# Designing a nanobody against a carrier domain-containing protein

The target is a carrier domain-containing protein from Pseudomonadota.

Target sequence: MEPSVHAVQTLDSETLNRWILVYLATIIGEPTDSLDASDLLSEYDLDSIDAVTMAIELQNTFKLRVHPETFMRRTESVYDVVARLV

Starting nanobody, numbered sequentially rather than by an antibody scheme: QVQLVESGGGLVQAGGSLRLSCAASGFTVSSYRMRWYRQAPGKEREWVAAIRRTGGKTYYADSVKGRFTISRDNAKNTVYLQMNSLKPEDTAVYYCNVNIKLGPGDRYNYWGQGTQVTVSA

Co-folded model of the target and the binder:
Amino acid sequence: MEPSVHAVQTLDSETLNRWILVYLATIIGEPTDSLDASDLLSEYDLDSIDAVTMAIELQNTFKLRVHPETFMRRTESVYDVVARLV
Amino acid sequence: QVQLVESGGGLVQAGGSLRLSCAASGFTVSSYRMRWYRQAPGKEREWVAAIRRTGGKTYYADSVKGRFTISRDNAKNTVYLQMNSLKPEDTAVYYCNVNIKLGPGDRYNYWGQGTQVTVSA
């Protein structure tokens, strides 16, 4: 008798927004609540290594296909990125 | 060479006000997210305030919101922390901070030496 496997959780924008803000807050060394999802990604001065690493971690965490350049669009906010992922 | 120098600390009575200054060199304050942190004796350093690298939007820890104001003067390359309605629990060394990317995957936090703020009951 195999143990039950729970259903795959439905992904939503709020969960993705929060995850991304937590990740960014760690990078810049601030509490997550000090960040605003409407701010442009250029606020965080991400380099290509930061951006690719975030994309890989997001992909692995949520089982999404996430393009390596997802976080490199400096004129987009976290809200903009999440809208493209769903 | 990046340098941050805080000043303006001192002894003040509860309910009083102080303005801290952070004179910066080696970079332009208008181009970076600038932050204030503080550290009370026996406690870990805690974030207090930030000012967004573009525009004038500001962010505050709940413990200081409505009492403290971060600002900057780009002509003087200086960041300020106006502290009003001071309380004894605001007693700490206050630090100005900037995080600067030095190269791919290489970030460095620059800190000033700090300025002591002591709030007496």

All structures here are computed models of the target with its binder, and all binding outcomes are predictions rather than measurements.

1. Predicted binding after P104Y is essentially unchanged from that of the starting design. In the binder's CDR3, proline only grazes the target's D47 and I49, whereas tyrosine packs against both. The added contact brings no evident benefit, and the starting design remains the running best.

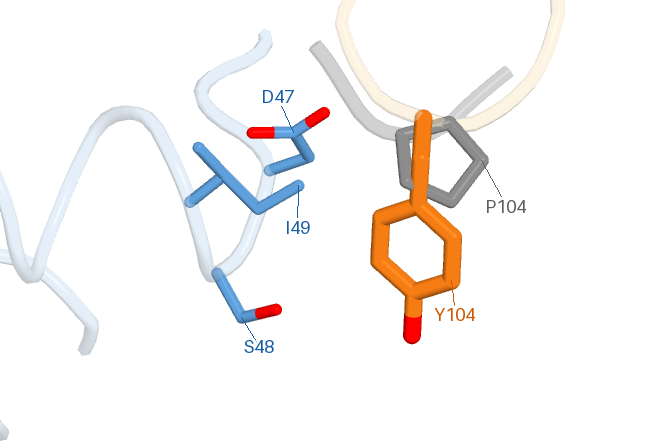
P104Y beside target residues D47, S48 and I49, with the old side chain in gray, the new one in orange and the target's residues in blue. These views use one predicted model apiece and draw its polar contacts as dashes; the text goes by what most predictions agree on, which may be fewer bonds.

2. With T54V present, the binder's hold on the target is predicted to stay about the same. Threonine and valine are similar in shape, and at this CDR2 position each merely brushes the target's E43. The hydroxyl appears to matter little, and T54 stays.

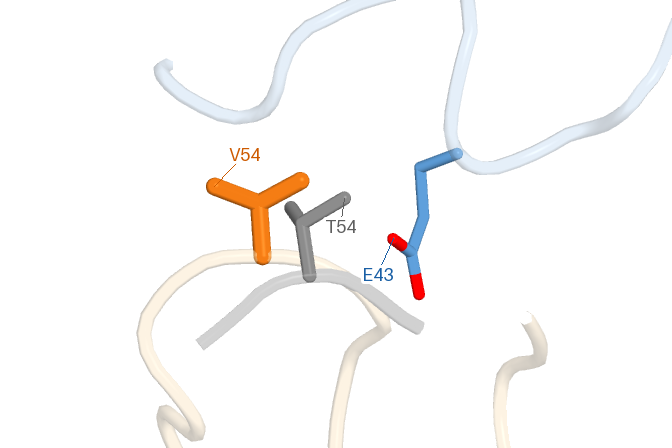
T54V beside target residue E43.

3. The predicted outcome for R53K, compared with the running best, is a gain. In CDR2, arginine packs against the target's E43 and hydrogen-bonds to it through the binder's backbone. Lysine keeps both contacts and adds a hydrogen bond to the backbone of target S42 and a salt bridge with target D45. These additions seem to outweigh the nearby positive charge of the target's R74. R53K is carried forward.

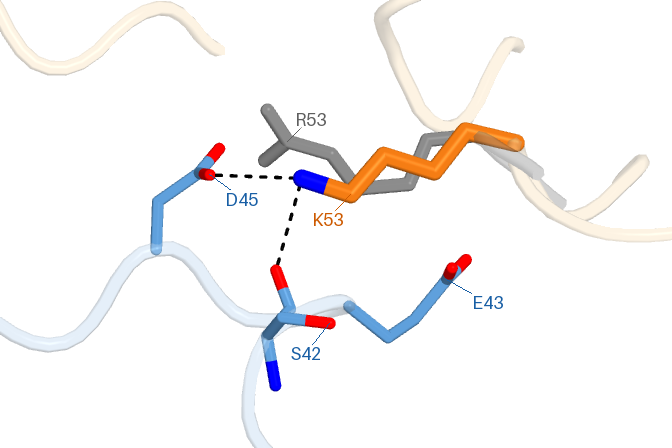
R53K with target residues S42, E43 and D45.

4. Predicted binding after R33S is reduced. This CDR1 arginine packs against the target's I28 and E30, forms salt bridges with E30 and E43, and hydrogen-bonds to the backbone of S34. Serine is short and uncharged, and makes only a glancing contact with E43. The binder's R52 takes over the bonds to E30 and S34 but gives up target D39, while the binder's R35 loses its bond to the I28 backbone. The rearrangement apparently cannot replace R33, which is retained.

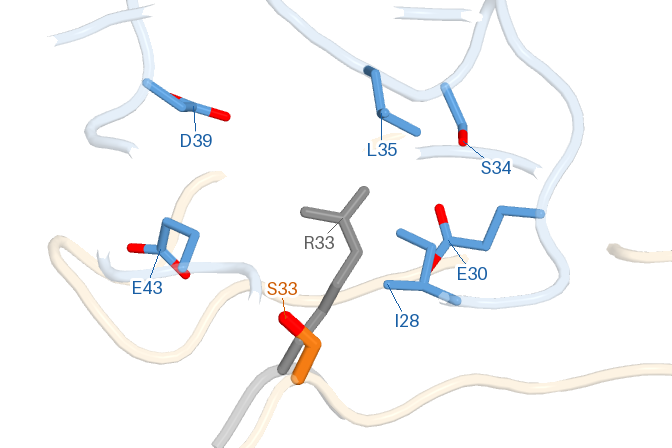
R33S with target residues I28, E30, S34, L35, D39 and E43.

5. With Y59F in place, the binder's grip is expected to remain much as it was. The CDR2 tyrosine lies against the target's S34 and hydrogen-bonds to D39. Phenylalanine cannot make that bond, but packs on both S34 and D36, which suggests that the ring matters more than its hydroxyl. The running best keeps Y59.

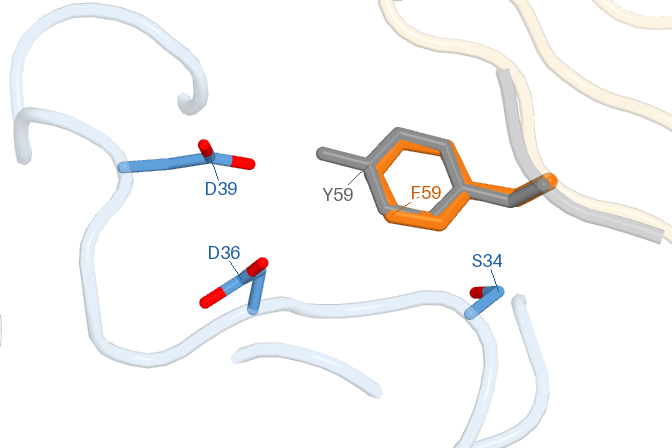
Y59F with target residues S34, D36 and D39.

6. Against the running best, the computed result for R52K is a wash. Both side chains form a salt bridge from CDR2 to the target's D39. Lysine packs on D39 where arginine packs on E43, and the binder's Y59 loses its hydrogen bond to D39. The two positive residues seem roughly interchangeable, and the mutation is not adopted.

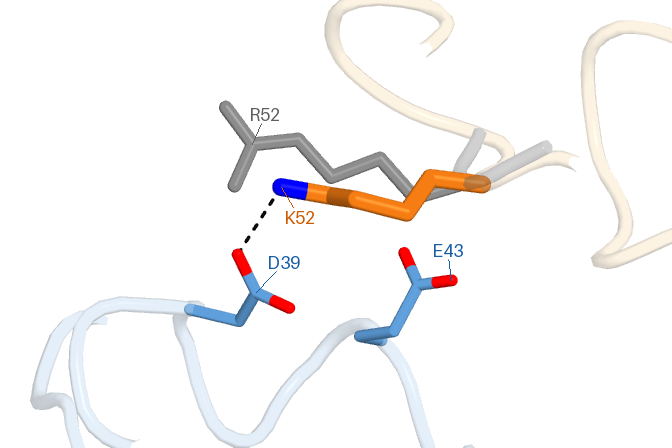
R52K with target residues D39 and E43.

7. Modelled binding after P104V shows no real change. Valine packs against the target's I49, a natural hydrophobic partner that proline only skims. As with tyrosine, closer contact from this CDR3 position yields no apparent advantage, so P104 stays.

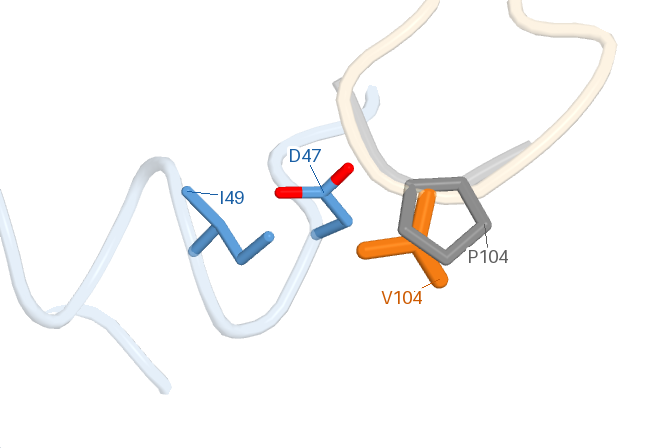
P104V beside target residues D47 and I49.

8. With K53Y present, the binder's hold is predicted to loosen sharply. Lysine engages the target's S42, E43 and D45, but with tyrosine the model finds no reliable binding arrangement, so there are no new contacts to examine. A bulky, neutral ring plausibly suits this acidic patch less well than a flexible, positive side chain. K53 is retained.

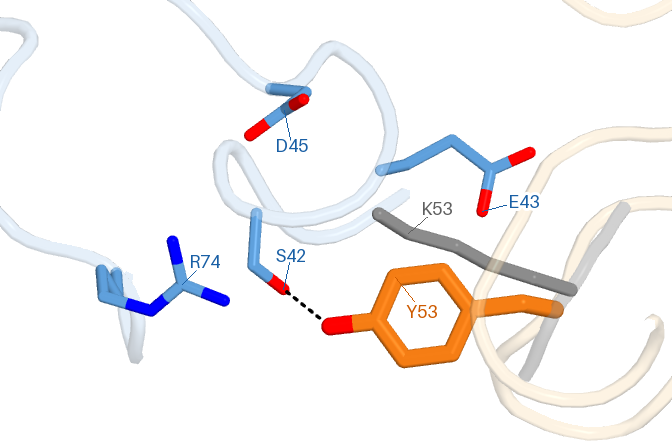
K53Y with target residues S42, E43, D45 and R74.

9. The predicted outcome for R33N, relative to the running best, is a large loss. Asparagine replaces the arginine's contacts with target I28, E30, S34 and E43 by a hydrogen bond to the E43 backbone. The binder's R52 again turns to E30 and S34, and its framework residue W47 loses its packing on E30. Polarity without arginine's reach and charge appears insufficient, and R33 stays.

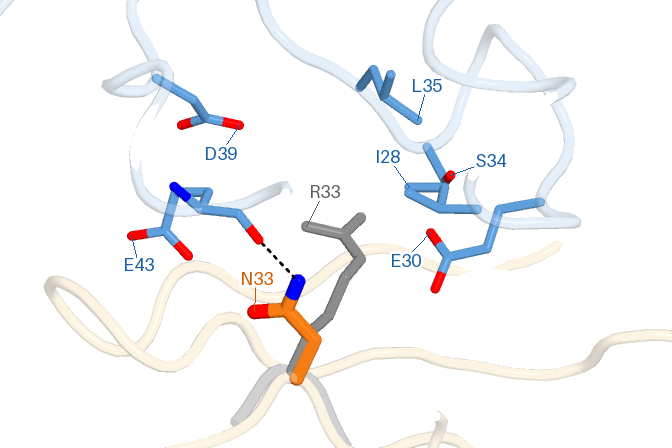
R33N with target residues I28, E30, S34, L35, D39 and E43.

10. Predicted binding after R35Q is greatly reduced. The binder's R35, in CDR1, packs on the target's E30, pairs with its charge and hydrogen-bonds to the backbone of I28. Glutamine keeps only the packing. In the binder's framework, Y37 loses its bond to the backbone of target G29, and W47 shifts from target E30 to target D33. The arginine probably helps seat this whole face of the nanobody, and it is kept.

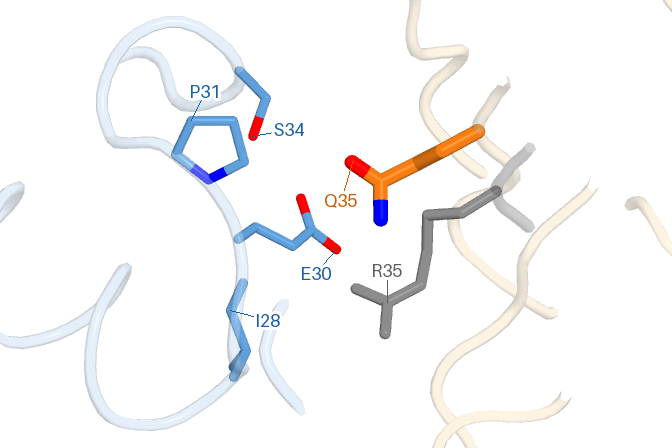
R35Q with target residues I28, E30, P31 and S34.

11. With R52L in place, the binder's hold is expected to tighten. Leucine gives up the arginine's salt bridge with target D39 and packs against both D39 and E43. The binder's K57 moves its salt bridge from target D36 to D39, the binder's Y59 adds packing on D39, and the backbone of its T54 bonds to E43. A likely reading is that leucine fits the space well while a neighbor supplies the charge. R52L joins R53K in the running best.

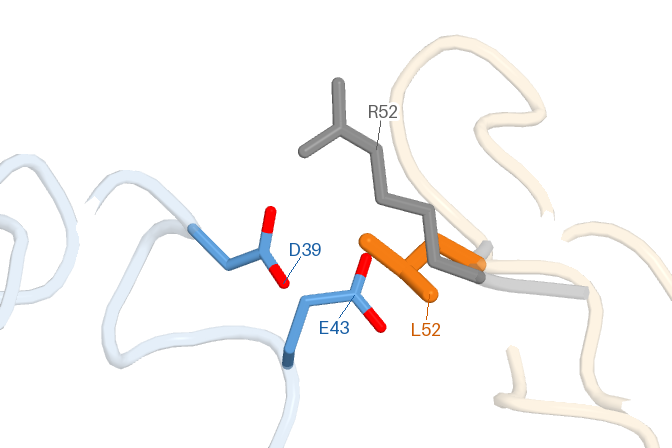
R52L with target residues D39 and E43.

12. Compared with the running best, the computed result for K101E is a loss. Both residues pack from CDR3 against the target's D47, but glutamate sets one negative charge beside another. The binder's R107 also loses its packing on target I27 and its salt bridge with target D50. Repulsion may be unsettling the loop, and K101 stays.

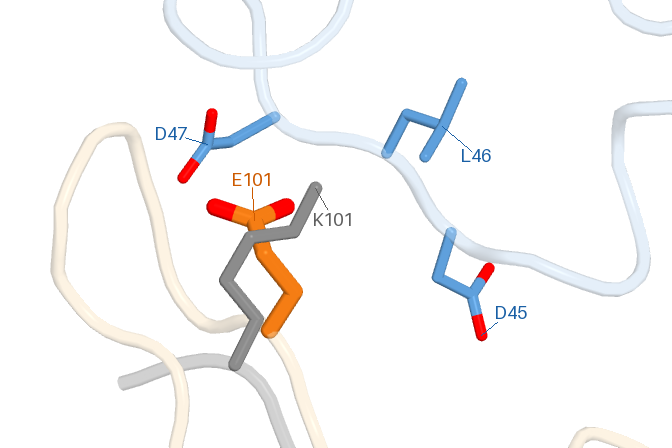
K101E with target residues D45, L46 and D47.

13. Modelled binding after Y59D is much weaker. The tyrosine by now packs against the target's S34, D36 and D39 and hydrogen-bonds to D39, whereas aspartate makes only faint contact with target D33 and S34. New bonds from the binder's T54 to E43 and from its K57 to D36 do not compensate. Since phenylalanine is tolerated, the likely causes are loss of the ring and a negative charge on an acidic surface. Y59 is retained.

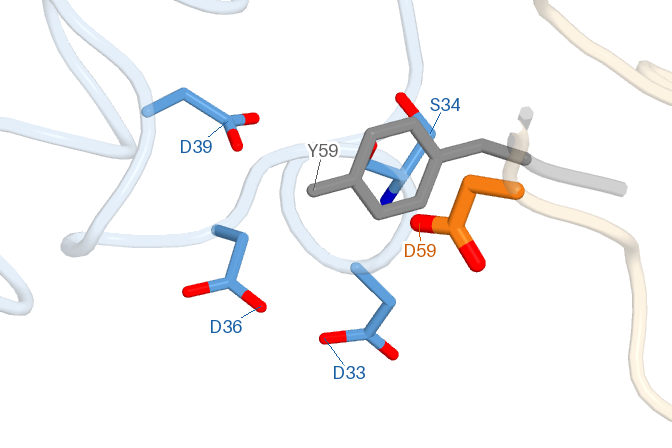
Y59D with target residues D33, S34, D36 and D39.

14. With L52M present, the binder's grip is predicted to stay about level. Methionine packs on the target's D39 and E43 as leucine does. The binder's K57 regains its salt bridge with target D36, while the T54 backbone bond to E43 and the Y59 packing on D39 disappear. Uncharged packing at position 52 thus seems to matter more than those particular neighboring contacts. L52 stays.

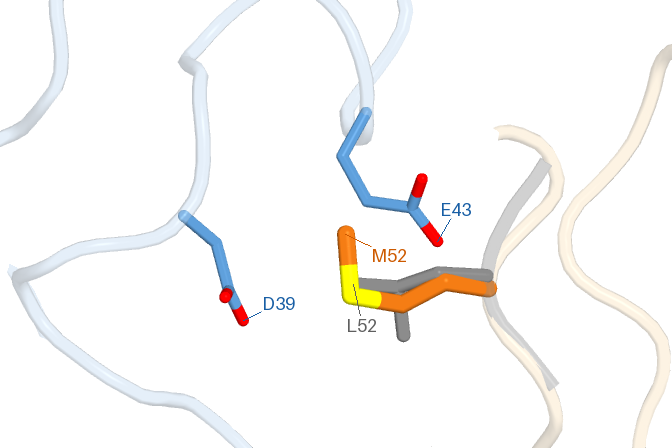
L52M with target residues D39 and E43.

15. The predicted outcome for R35I, against the running best, is a loss. Like glutamine, isoleucine packs on the target's E30 but lacks the salt bridge and the bond to the I28 backbone. The binder's Y37 again loses target G29 and its W47 loses E30, despite some new packing nearby. Both replacements point to a need for arginine's charge and hydrogen bonding, so R35 remains.

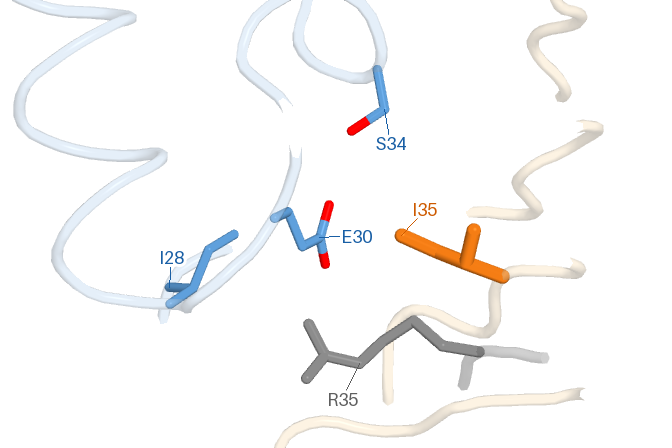
R35I with target residues I28, E30 and S34.

16. Predicted binding after N99L is improved. The CDR3 asparagine has no lasting contact with the target, whereas leucine packs against the target's I28. Covering a hydrophobic side chain on this largely acidic surface probably accounts for the gain. N99L is carried forward with R52L and R53K.

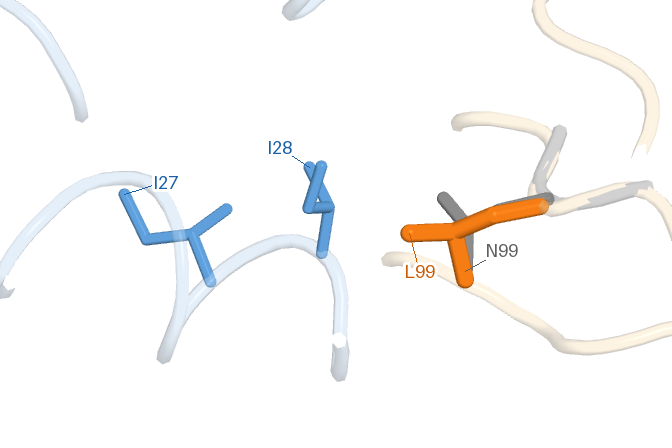
N99L with target residues I27 and I28.

17. With R33N introduced into this updated running best, the binder's hold is predicted to loosen severely. Here the arginine packs on the target's I28 and E30, forms a salt bridge with E30 and bonds to the S34 backbone. The asparagine design has no dependable modelled arrangement, so its contacts cannot be compared. The gains elsewhere do not appear to make R33 dispensable, and it is kept.

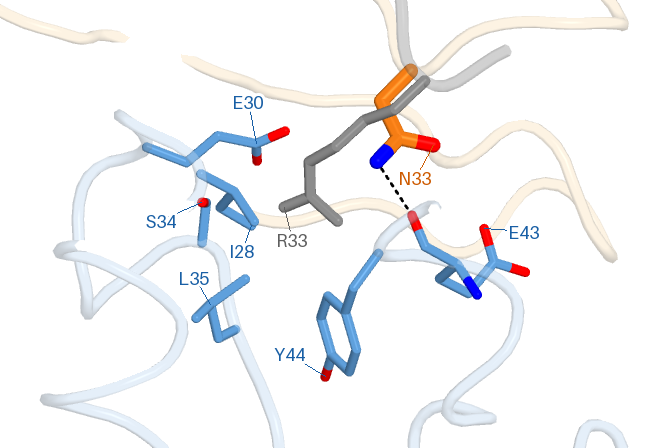
R33N with target residues I28, E30, S34, L35, E43 and Y44.

The best design overall carries R52L/R53K/N99L. It is predicted to bind far better than the starting nanobody, and its interface is modelled with confidence.

Final sequence: QVQLVESGGGLVQAGGSLRLSCAASGFTVSSYRMRWYRQAPGKEREWVAAILKTGGKTYYADSVKGRFTISRDNAKNTVYLQMNSLKPEDTAVYYCNVLIKLGPGDRYNYWGQGTQVTVSA

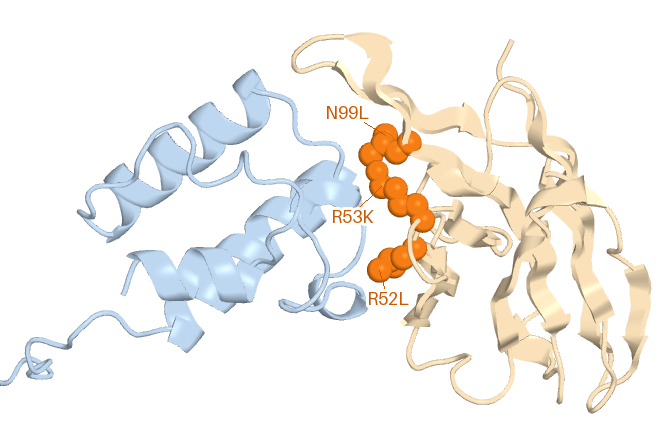
The whole final complex, with the target in pale blue, the binder in pale orange and the side chains that differ from the start as orange spheres.

Against this acidic target, the predictions favor well-placed positive charges supported by hydrophobic packing. Arginines at binder positions 33 and 35 anchor the interface at the target's E30 and the nearby backbone, flanked by the binder's Y37 and W47. Lysine is preferred at 53, where it reaches target S42, E43 and D45. The binder's K57 pairs with target D39, and its K101 and R107 meet target D47 and D50, although of these three only K101 is tested by mutation.

For packing, the predictions favor leucine or methionine at binder position 52, an aromatic ring at 59, and leucine at 99 against the target's I28. The substitutions tried at 54 and 104 make little difference. They disfavor shorter, neutral replacements for R33 or R35, tyrosine at 53, and acidic side chains at 59 or 101.